An isoleucine on a helix near the N terminus was the most distinctive residue of the binding site, a nonpolar side chain around which the starting binder gathered its helices. The target was an HNH endonuclease from Streptomyces, possibly a single domain of it, and the binder was a 68-residue minibinder.

Target sequence: MTDPESISSVAYPRAAGTPTPLVPWQSLAADPSTAARYEAKVYRGGPTDCHWWLGAISDSGHGKIRAGSRPAGTSRVVSAHVLGWAIHHGTDALRGGAVVIRHICDETSCQNPEHWMAGDRLQNILDFQARRNLSGHALADVRGPAGRAVAVRDAILAAAPGREADAIAAALAAGHPSGDHQDALW

Starting binder sequence: MFEGMTLEERRAYYREAKRKILARLDELIAQGPSPEKIGELYAVAENIINEIFDAAFVNDGDDVKLIV

Backbone model:
């Protein structure tokens, strides 16, 4: 049984069979209130070209945001960088679910459109080996991608006005004991 | 759904729900569906995971603590 409903049934046993609506990316990207909420959570500054996410961060280090509106039937929690892609690049690549939006900077919470790459979802699965061997200082952070992203977010939110760049630099450095750590994945 | 749960209990629920959803997705993909169906299955799984994230952690807008 390849019905998407069987995925929904795993998540919602008591409401089995409830259809899961697709994300209405075009409506979300066109919604000025959504764009304003998104922009309010993006910090553009610091020692690198990354843009930092100030909102909710998932266990994978990706930003999350509520987009859309209930009156329009479009209210959804979505990945922040995918919403950002829709706002900055349009929604053509997001149709059908075959495309994944990846971070070339290896900062999972980064909201800089120049640091995003659209890739084929099937091709992304085939590239899994190569990606797990990526070595960047963000990927070497001993706190993991979520811990790194939260540390930077919290540093920005706690910093005195005008001190955010120093706070970001300190938060990034705290995760890098000069690359001496091996991943303790076990 | 999450009334009376501590933050740690909600994190555990979300992680387990996500694991079950991804495991079910793997089962469906192993059946060899078309590339178009694979895209649909991934989109559905992502949407459901985000709905659970919303229910477990997001309140009054976007203010949610890290789930790590």
């Amino acid at each position: 049984m390849t019905d998407p409903e069987s995925i929904s049934s795993v998540a919602y046993p008591r409401a089995a069979g409830t259809p899961t609506p697709l994300v209405p990316w075009q409506s979300l990207a066109a919604d000025p209130s959504t764009a304003a909420r998104y922009e309010a959570k993006v910090y553009r500054g610091g020692p690198t070209d990354c843009h930092w996410w100030l909102g909710a961060i998932s266990d994978s280090g990706h930003g999350k945001i509520r987009a859309g509106s209930r009156p329009a039937g479009t209210s959804r929690v979505v990945s922040a960088h995918v919403l950002g892609w829709a706002i900055h690049h349009g929604t053509d690549a997001l149709r059908g679910g075959a495309v994944v939006i990846r971070h070339i900077c290896d900062e999972t919470s980064c909201q800089n459109p120049e640091h995003w790459m659209a890739g084929d979802r099937l091709q992304n699965i085939l590239d899994f080996q190569a990606r797990r061997n990526l070595s960047g200082h963000a990927l070497a952070d001993v706190r993991g991608p979520a811990g790194r992203a939260v540390a930077v977010r919290d540093a920005i939110l706690a910093a005195a006005p005008g001190r955010e760049a120093d706070a970001i630099a300190a938060a990034l450095a705290a995760g890098h004991p000069s690359g001496d750590h091996q991943d303790a994945l076990w | 759904m999450f009334e009376g749960m501590t933050l740690e209990e909600r994190r555990a629920y979300y992680r387990e729900a996500k694991r079950k959803i991804l495991a079910r997705l793997d089962e469906l993909i192993a059946q060899g569906p078309s590339p178009e169906k694979i895209g649909e299955l991934y989109a559905v799984a992502e949407n459901i995971i985000n709905e659970i994230f919303d229910a477990a952690f997001v309140n009054d807008g976007d203010d949610v603590k890290l789930i790590v």

All structures and changes in binding came from computation, and none was measured. At the outset, binder Arg24, Leu28, Leu41, Val44, Ala45 and Ile48 surrounded that isoleucine, target Ile7, while the far end of the binder's second helix crossed target strands bearing Lys64, Arg66 and Val77. Every mutation was made in the binder, and each mutant was compared with the parent sequence, the best design up to that point.

The first mutant combined arginine 24 to leucine, glycine 39 to alanine and aspartate 54 to tyrosine, and predicted binding improved greatly. In the first helix, Leu24 gave up the arginine's hydrogen bond to target Ser6 but still lay against Ser6, Ile7 and Val10. In the second, Ala39 rested on target Gly97 and Ala98, which the glycine had only grazed. Tyr54 exchanged a salt bridge with target Arg66 for packing across Ile65, Arg66 and Val77. Elsewhere, binder Tyr14 gained a hydrogen bond to target Asp59, and binder Glu51 lost one to target Tyr12. Better nonpolar coverage may explain the gain, although no single mutation could be credited. This mutant became the parent sequence.

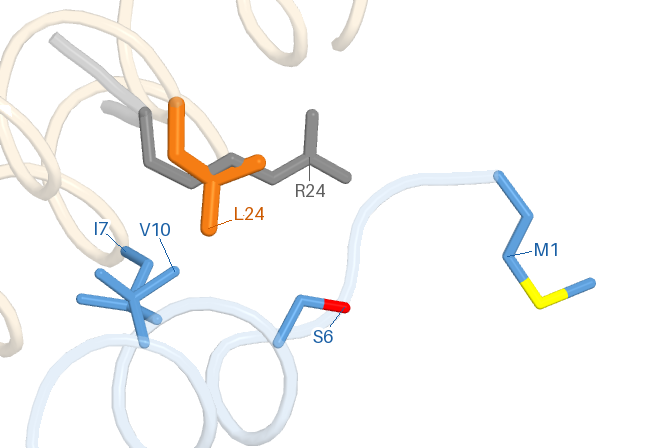
Arginine 24 to leucine beside target Met1, Ser6, Ile7 and Val10, with the old side chain gray, the new one orange and target residues blue. Here and below, any dashes link polar atoms that lie close in one sampled model; only those that persist from model to model count as bonds in the text.

In the model, alanine 39 to histidine, leucine 41 to lysine and phenylalanine 53 to asparagine appeared to leave the binder much worse at binding, with no reliable placement on the target. In the parent, Ala39 had met target Gly97 and Ala98, Leu41 had covered Thr2, Pro4 and Ile7, and Phe53 had lain on Ile57, Ser58 and Lys64. Each replacement put a polar or charged group where a nonpolar one had packed, so any could have contributed.

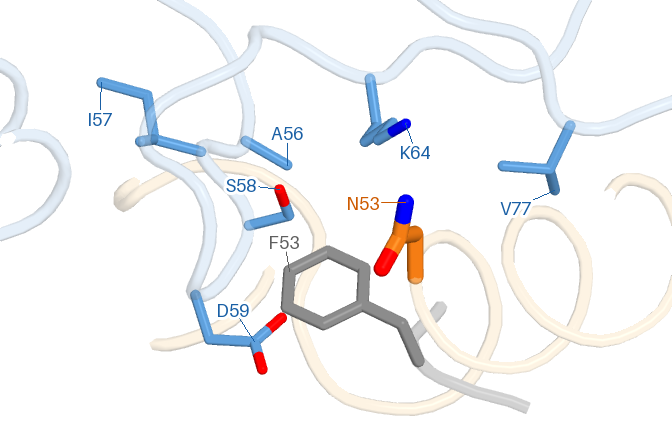
Phenylalanine 53 to asparagine, superposed on the parent pose, with target Ala56, Ile57, Ser58, Asp59, Lys64 and Val77.

Following mutation of proline 35 to lysine, the complex showed severely impaired predicted binding and no dependable pose. Pro35 had made no lasting contact with the target, so contacts did not explain the loss. Proline often suits the start of a helix, and it may have helped set the course of the second one.

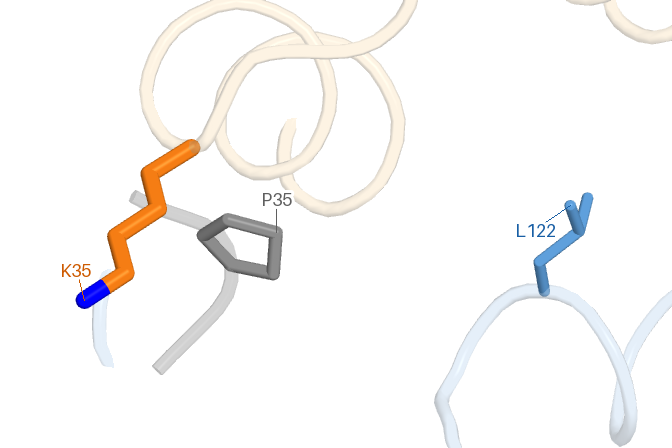
Proline 35 to lysine, with target Leu122.

Owing to the mutation of isoleucine 21 to methionine, the modelled complex weakened sharply. Ile21 had reached from the first helix to target Ile7, whereas the mutant could not be placed with confidence. Both side chains are hydrophobic, which suggested that the branched shape of isoleucine fitted better than a longer, flexible chain.

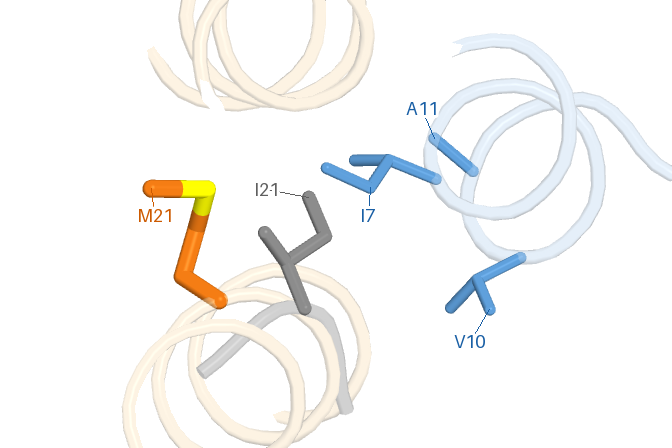
Isoleucine 21 to methionine, overlaid on the parent pose, with target Ile7, Val10 and Ala11.

As for leucine 24 to phenylalanine, proline 33 to isoleucine and aspartate 63 to asparagine, predicted binding suffered badly. Leu24 had covered target Ser6, Ile7 and Val10, while in the binder's loops Pro33 had touched target Thr2 and Asp63 had brushed Ala56. The binder adopted another pose, in which none of the new residues held a stable contact. Crowding by the aromatic ring or a looser loop between the helices was a possible cause.

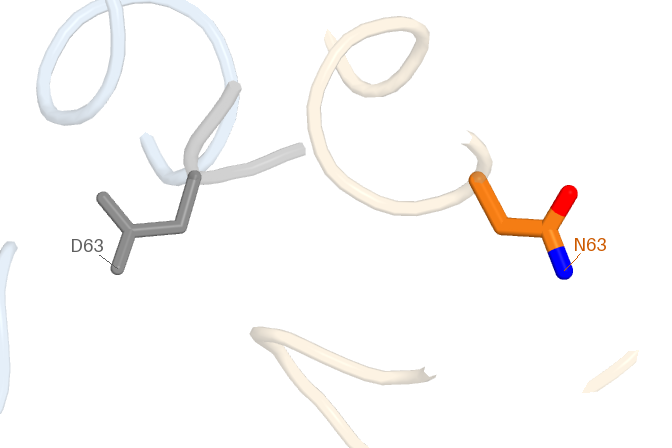
Aspartate 63 to asparagine, with the parent binder superposed on the new pose and no target residue near enough to draw.

The predicted effect of asparagine 50 to aspartate was stronger binding. Asn50, in the second helix, had hydrogen-bonded to target Lys64 and lain against Lys64 and Val77. The similarly sized aspartate kept that packing and formed a salt bridge with the lysine, so charge complementarity was the likely benefit. Nearby, binder Asn47 shifted its hydrogen bond from the backbone of target Pro21 to that of Val77 and came against Val23. This mutant became the new parent sequence.

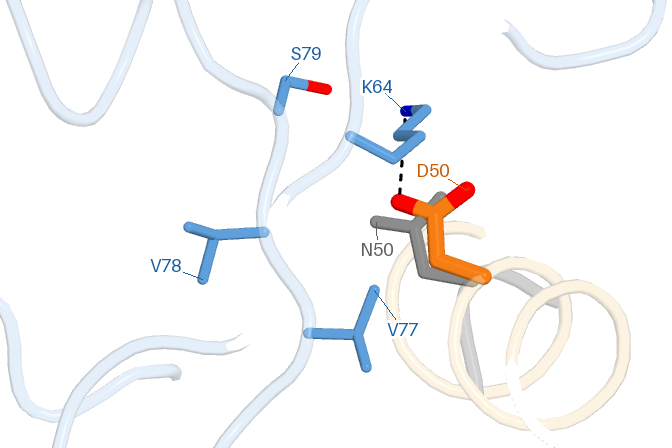
Asparagine 50 to aspartate, with target Lys64, Val77, Val78 and Ser79.

With leucine 24 to arginine, isoleucine 48 to alanine and valine 64 to proline, computed binding deteriorated greatly. Arg24 restored the hydrogen bond to target Ser6 and touched Val10 as well as Ile7, and binder Pro64 reached target Ala56, where the valine had held no contact. Ala48, however, only skimmed target Tyr12, whereas the isoleucine had filled the space against Ile7, Ser8 and Ala11. That lost packing was a plausible cause, though the reversal at position 24 could also have mattered.

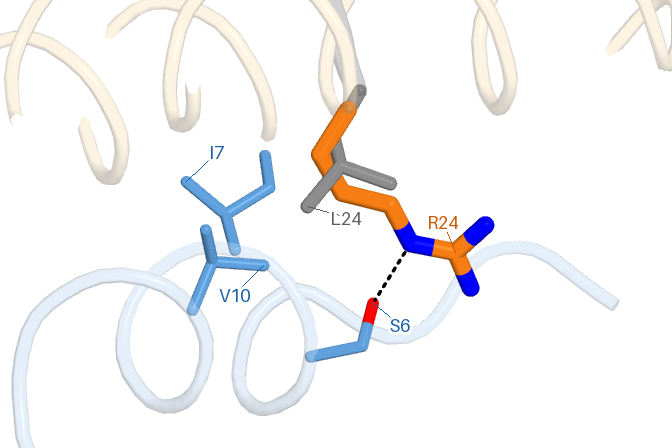
Leucine 24 to arginine, with target Ser6, Ile7 and Val10.

In the model, methionine 1 to glycine appeared to make the binder far poorer at binding. Neither residue at this terminus engaged the target consistently. Binder Ile38 and Asn47 lost their respective contacts with target Leu122 and Val23, but the contacts did not reveal why so remote a mutation had this effect.

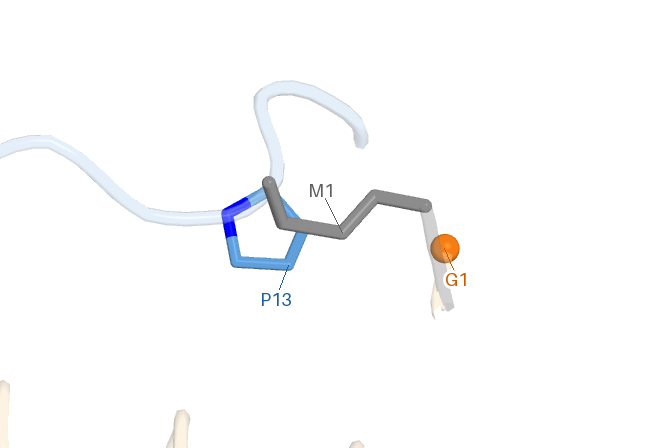
Methionine 1 to glycine, with target Pro13.

After mutation of tyrosine 54 to tryptophan, the complex showed essentially unchanged predicted binding. Both rings lay across target Lys64, Ile65, Arg66 and Val77. This strand surface seemed to accept either aromatic residue without rewarding the larger, and the parent sequence kept its tyrosine.

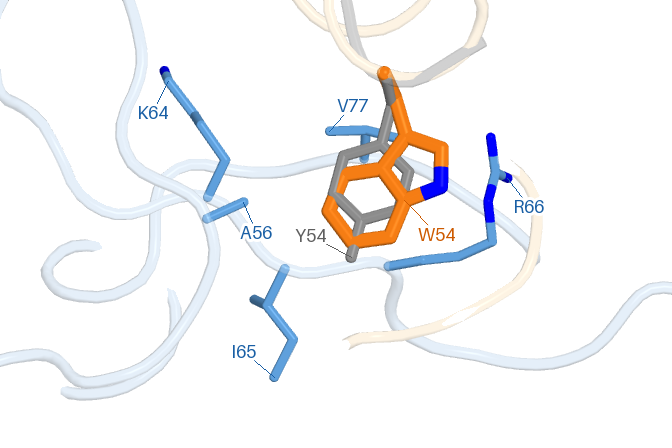
Tyrosine 54 to tryptophan, with target Ala56, Lys64, Ile65, Arg66 and Val77.

Owing to lysine 20 to tyrosine, leucine 28 to threonine and aspartate 50 to phenylalanine, the modelled complex weakened greatly and the binder moved to a different pose. Lys20 had rested on target Val10 and Leu28 on Thr2 and Ile7; now Tyr20 met Ser60, Phe128 and Pro145, and Thr28 hydrogen-bonded to Arg121. Phe50 found no steady partner and could not replace the salt bridge to target Lys64. The new contacts apparently did not compensate for those abandoned.

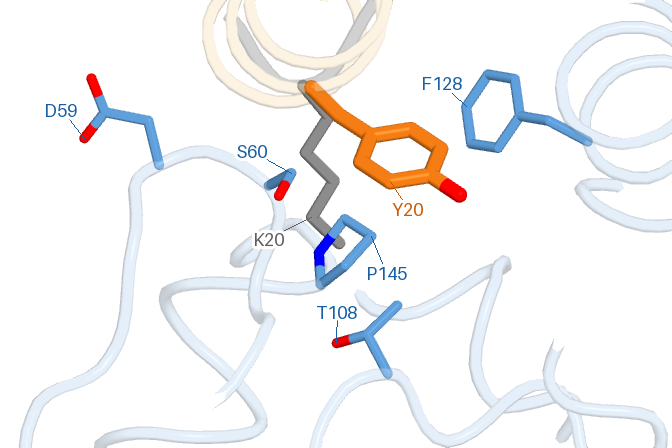
Lysine 20 to tyrosine, with the parent binder superposed on the new pose, beside target Asp59, Ser60, Thr108, Phe128 and Pro145.

In the case of glutamate 36 to glutamine, predicted binding suffered heavily, and no trustworthy pose emerged. Glu36 had made only glancing contact with target Gly96, too little to account for the result. A negative charge near the start of a helix can stabilize it, so the effect may have arisen within the binder.

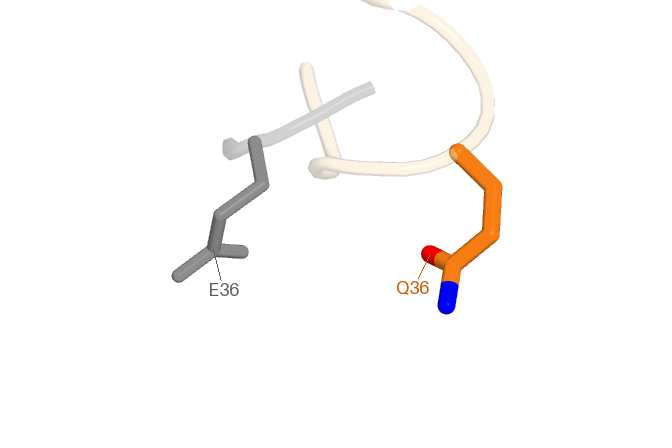
Glutamate 36 to glutamine, overlaid on the parent pose, with no target residue close enough to show.

The expected effect of tyrosine 42 to glutamine was much weaker binding. Tyr42 had extended from the second helix onto target Arg121, Leu122 and Ile125, and without it the binder's placement became uncertain. A smaller, polar amide was probably a poor substitute for a broad ring on this largely nonpolar helical patch.

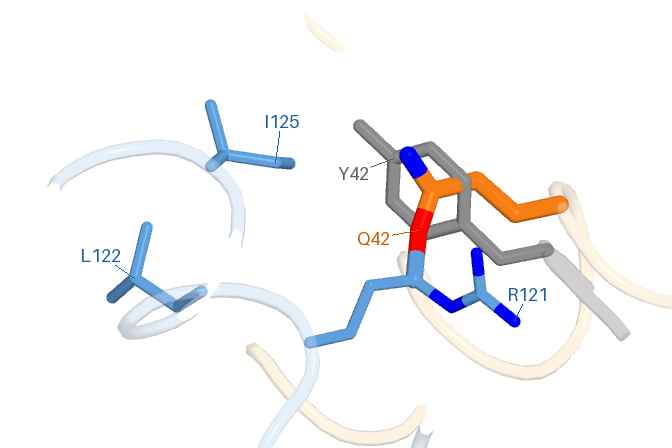
Tyrosine 42 to glutamine, with target Arg121, Leu122 and Ile125.

With lysine 37 to proline, leucine 41 to threonine and glutamate 51 to valine, computed binding deteriorated steeply and no pose was well supported. Lys37 had scarcely reached target Pro4, but Leu41 had covered Pro4 and Ile7, and Glu51 had formed a salt bridge with Arg66 and a hydrogen bond to the Val77 backbone. A valine side chain could make neither bond, threonine offered less nonpolar surface, and proline may have disturbed the helix. Their separate effects remained unresolved.

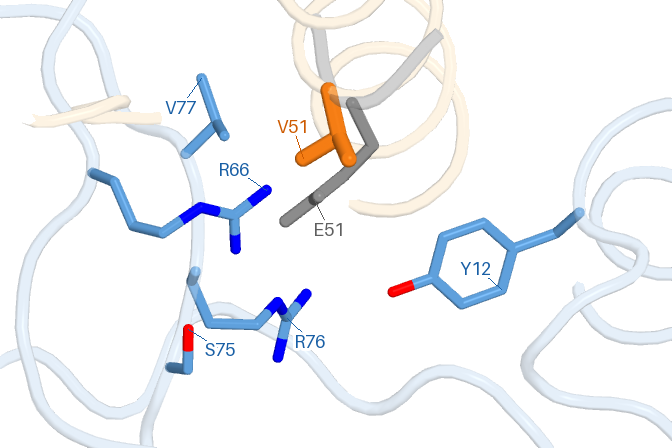
Glutamate 51 to valine, superposed on the parent pose, with target Tyr12, Arg66, Ser75, Arg76 and Val77.

In the model, asparagine 47 to glutamine, tyrosine 54 to tryptophan and valine 64 to aspartate appeared to leave binding about as it was. Asn47 had hydrogen-bonded to target Arg76 and the Val77 backbone; the longer Gln47 bonded instead to the backbones of Pro21 and Val23, touching Leu22 and Val23. Trp54 retained the tyrosine's contacts, and binder position 64 stayed disengaged. One set of hydrogen bonds seemingly stood in for another, and the parent sequence was retained.

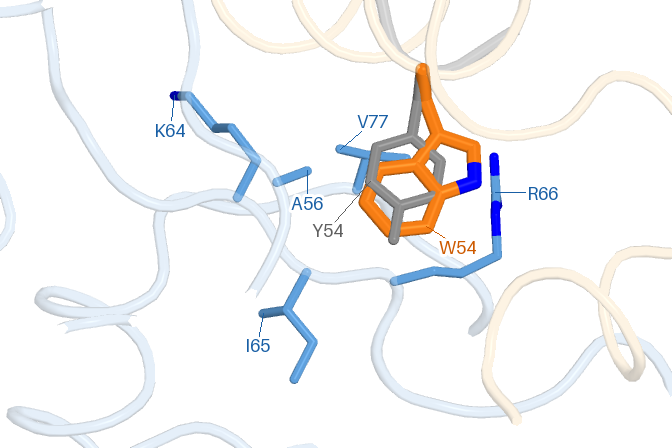
Tyrosine 54 to tryptophan in the triple mutant, with target Ala56, Lys64, Ile65, Arg66 and Val77.

Following leucine 28 to tyrosine, glutamate 40 to glutamine and aspartate 62 to glycine, the complex showed greatly impaired predicted binding and lacked a credible pose. Leu28 had fitted against target Thr2 and Ile7, whereas Glu40 had only skirted Pro4, Leu22 and Gly96, and Asp62 had no regular partner. The tyrosine may have been too bulky, although the removal of negative charges could not be excluded as a cause.

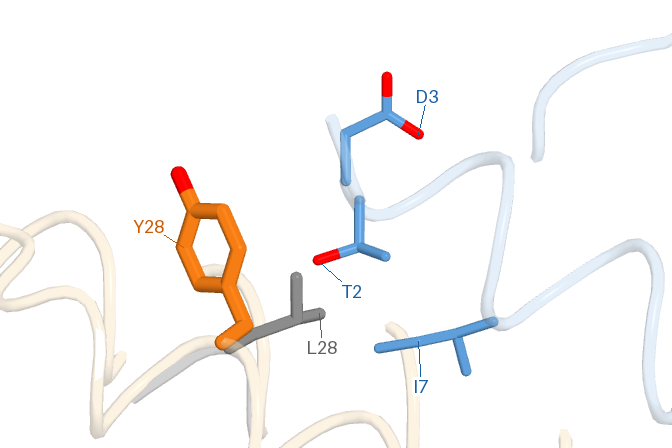
Leucine 28 to tyrosine, overlaid on the parent pose, with target Thr2, Asp3 and Ile7.

Owing to the mutation of alanine 45 to histidine, the modelled complex weakened drastically and its arrangement became uncertain. Ala45 had only lightly touched target Ile7, but it lay a helical turn from both Leu41 and Ile48 of the binder. There was probably too little room there for a polar ring.

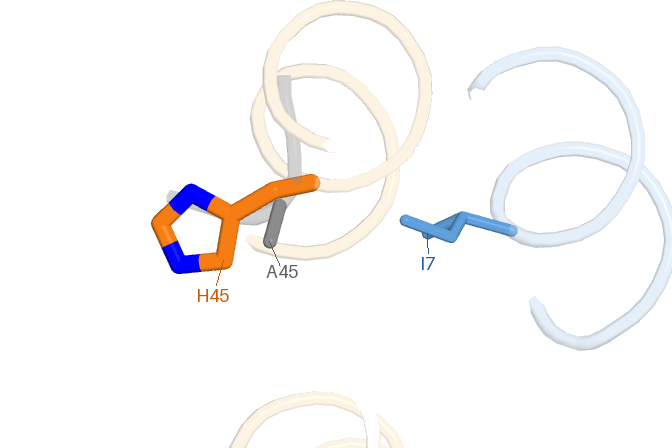
Alanine 45 to histidine, superposed on the parent pose, with target Ile7.

The best design overall carried arginine 24 to leucine, glycine 39 to alanine, asparagine 50 to aspartate and aspartate 54 to tyrosine. It was predicted to bind far better than the starting binder, through a confidently modelled interface.

Final binder sequence: MFEGMTLEERRAYYREAKRKILALLDELIAQGPSPEKIAELYAVAENIIDEIFYAAFVNDGDDVKLIV

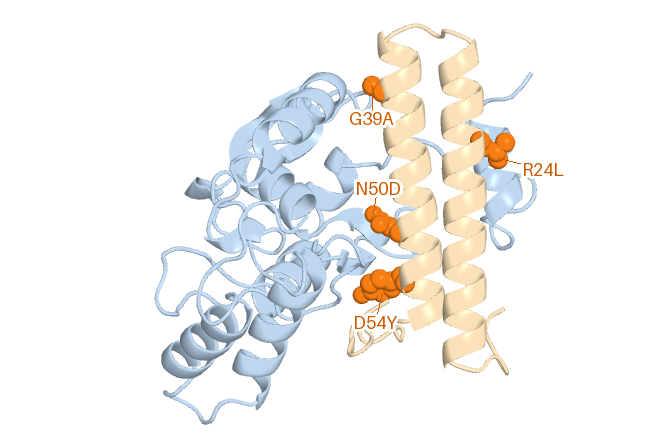
The final complex, with the target pale blue, the binder pale orange and side chains that differ from the start as orange spheres.

The predictions favored a close nonpolar fit around target Ile7, supplied by binder Leu24, Leu28, Leu41 and Ile48, with a branched isoleucine at 21 and a small alanine at 45. They also favored tyrosine at binder position 42 against target Leu122 and Ile125. On the target's strands, the preferred arrangement was aspartate at 50 facing Lys64, glutamate at 51 facing Arg66, an amide at 47, and tyrosine or tryptophan at 54. Evidence was firmest for positions 21, 42, 45, 50 and 54, which were also tested singly. The predictions argued against crowding or uncovering Ile7, against making the packed side chains polar, and against assuming that binder residues with little target contact, such as Met1, Pro35 and Glu36, were free to change.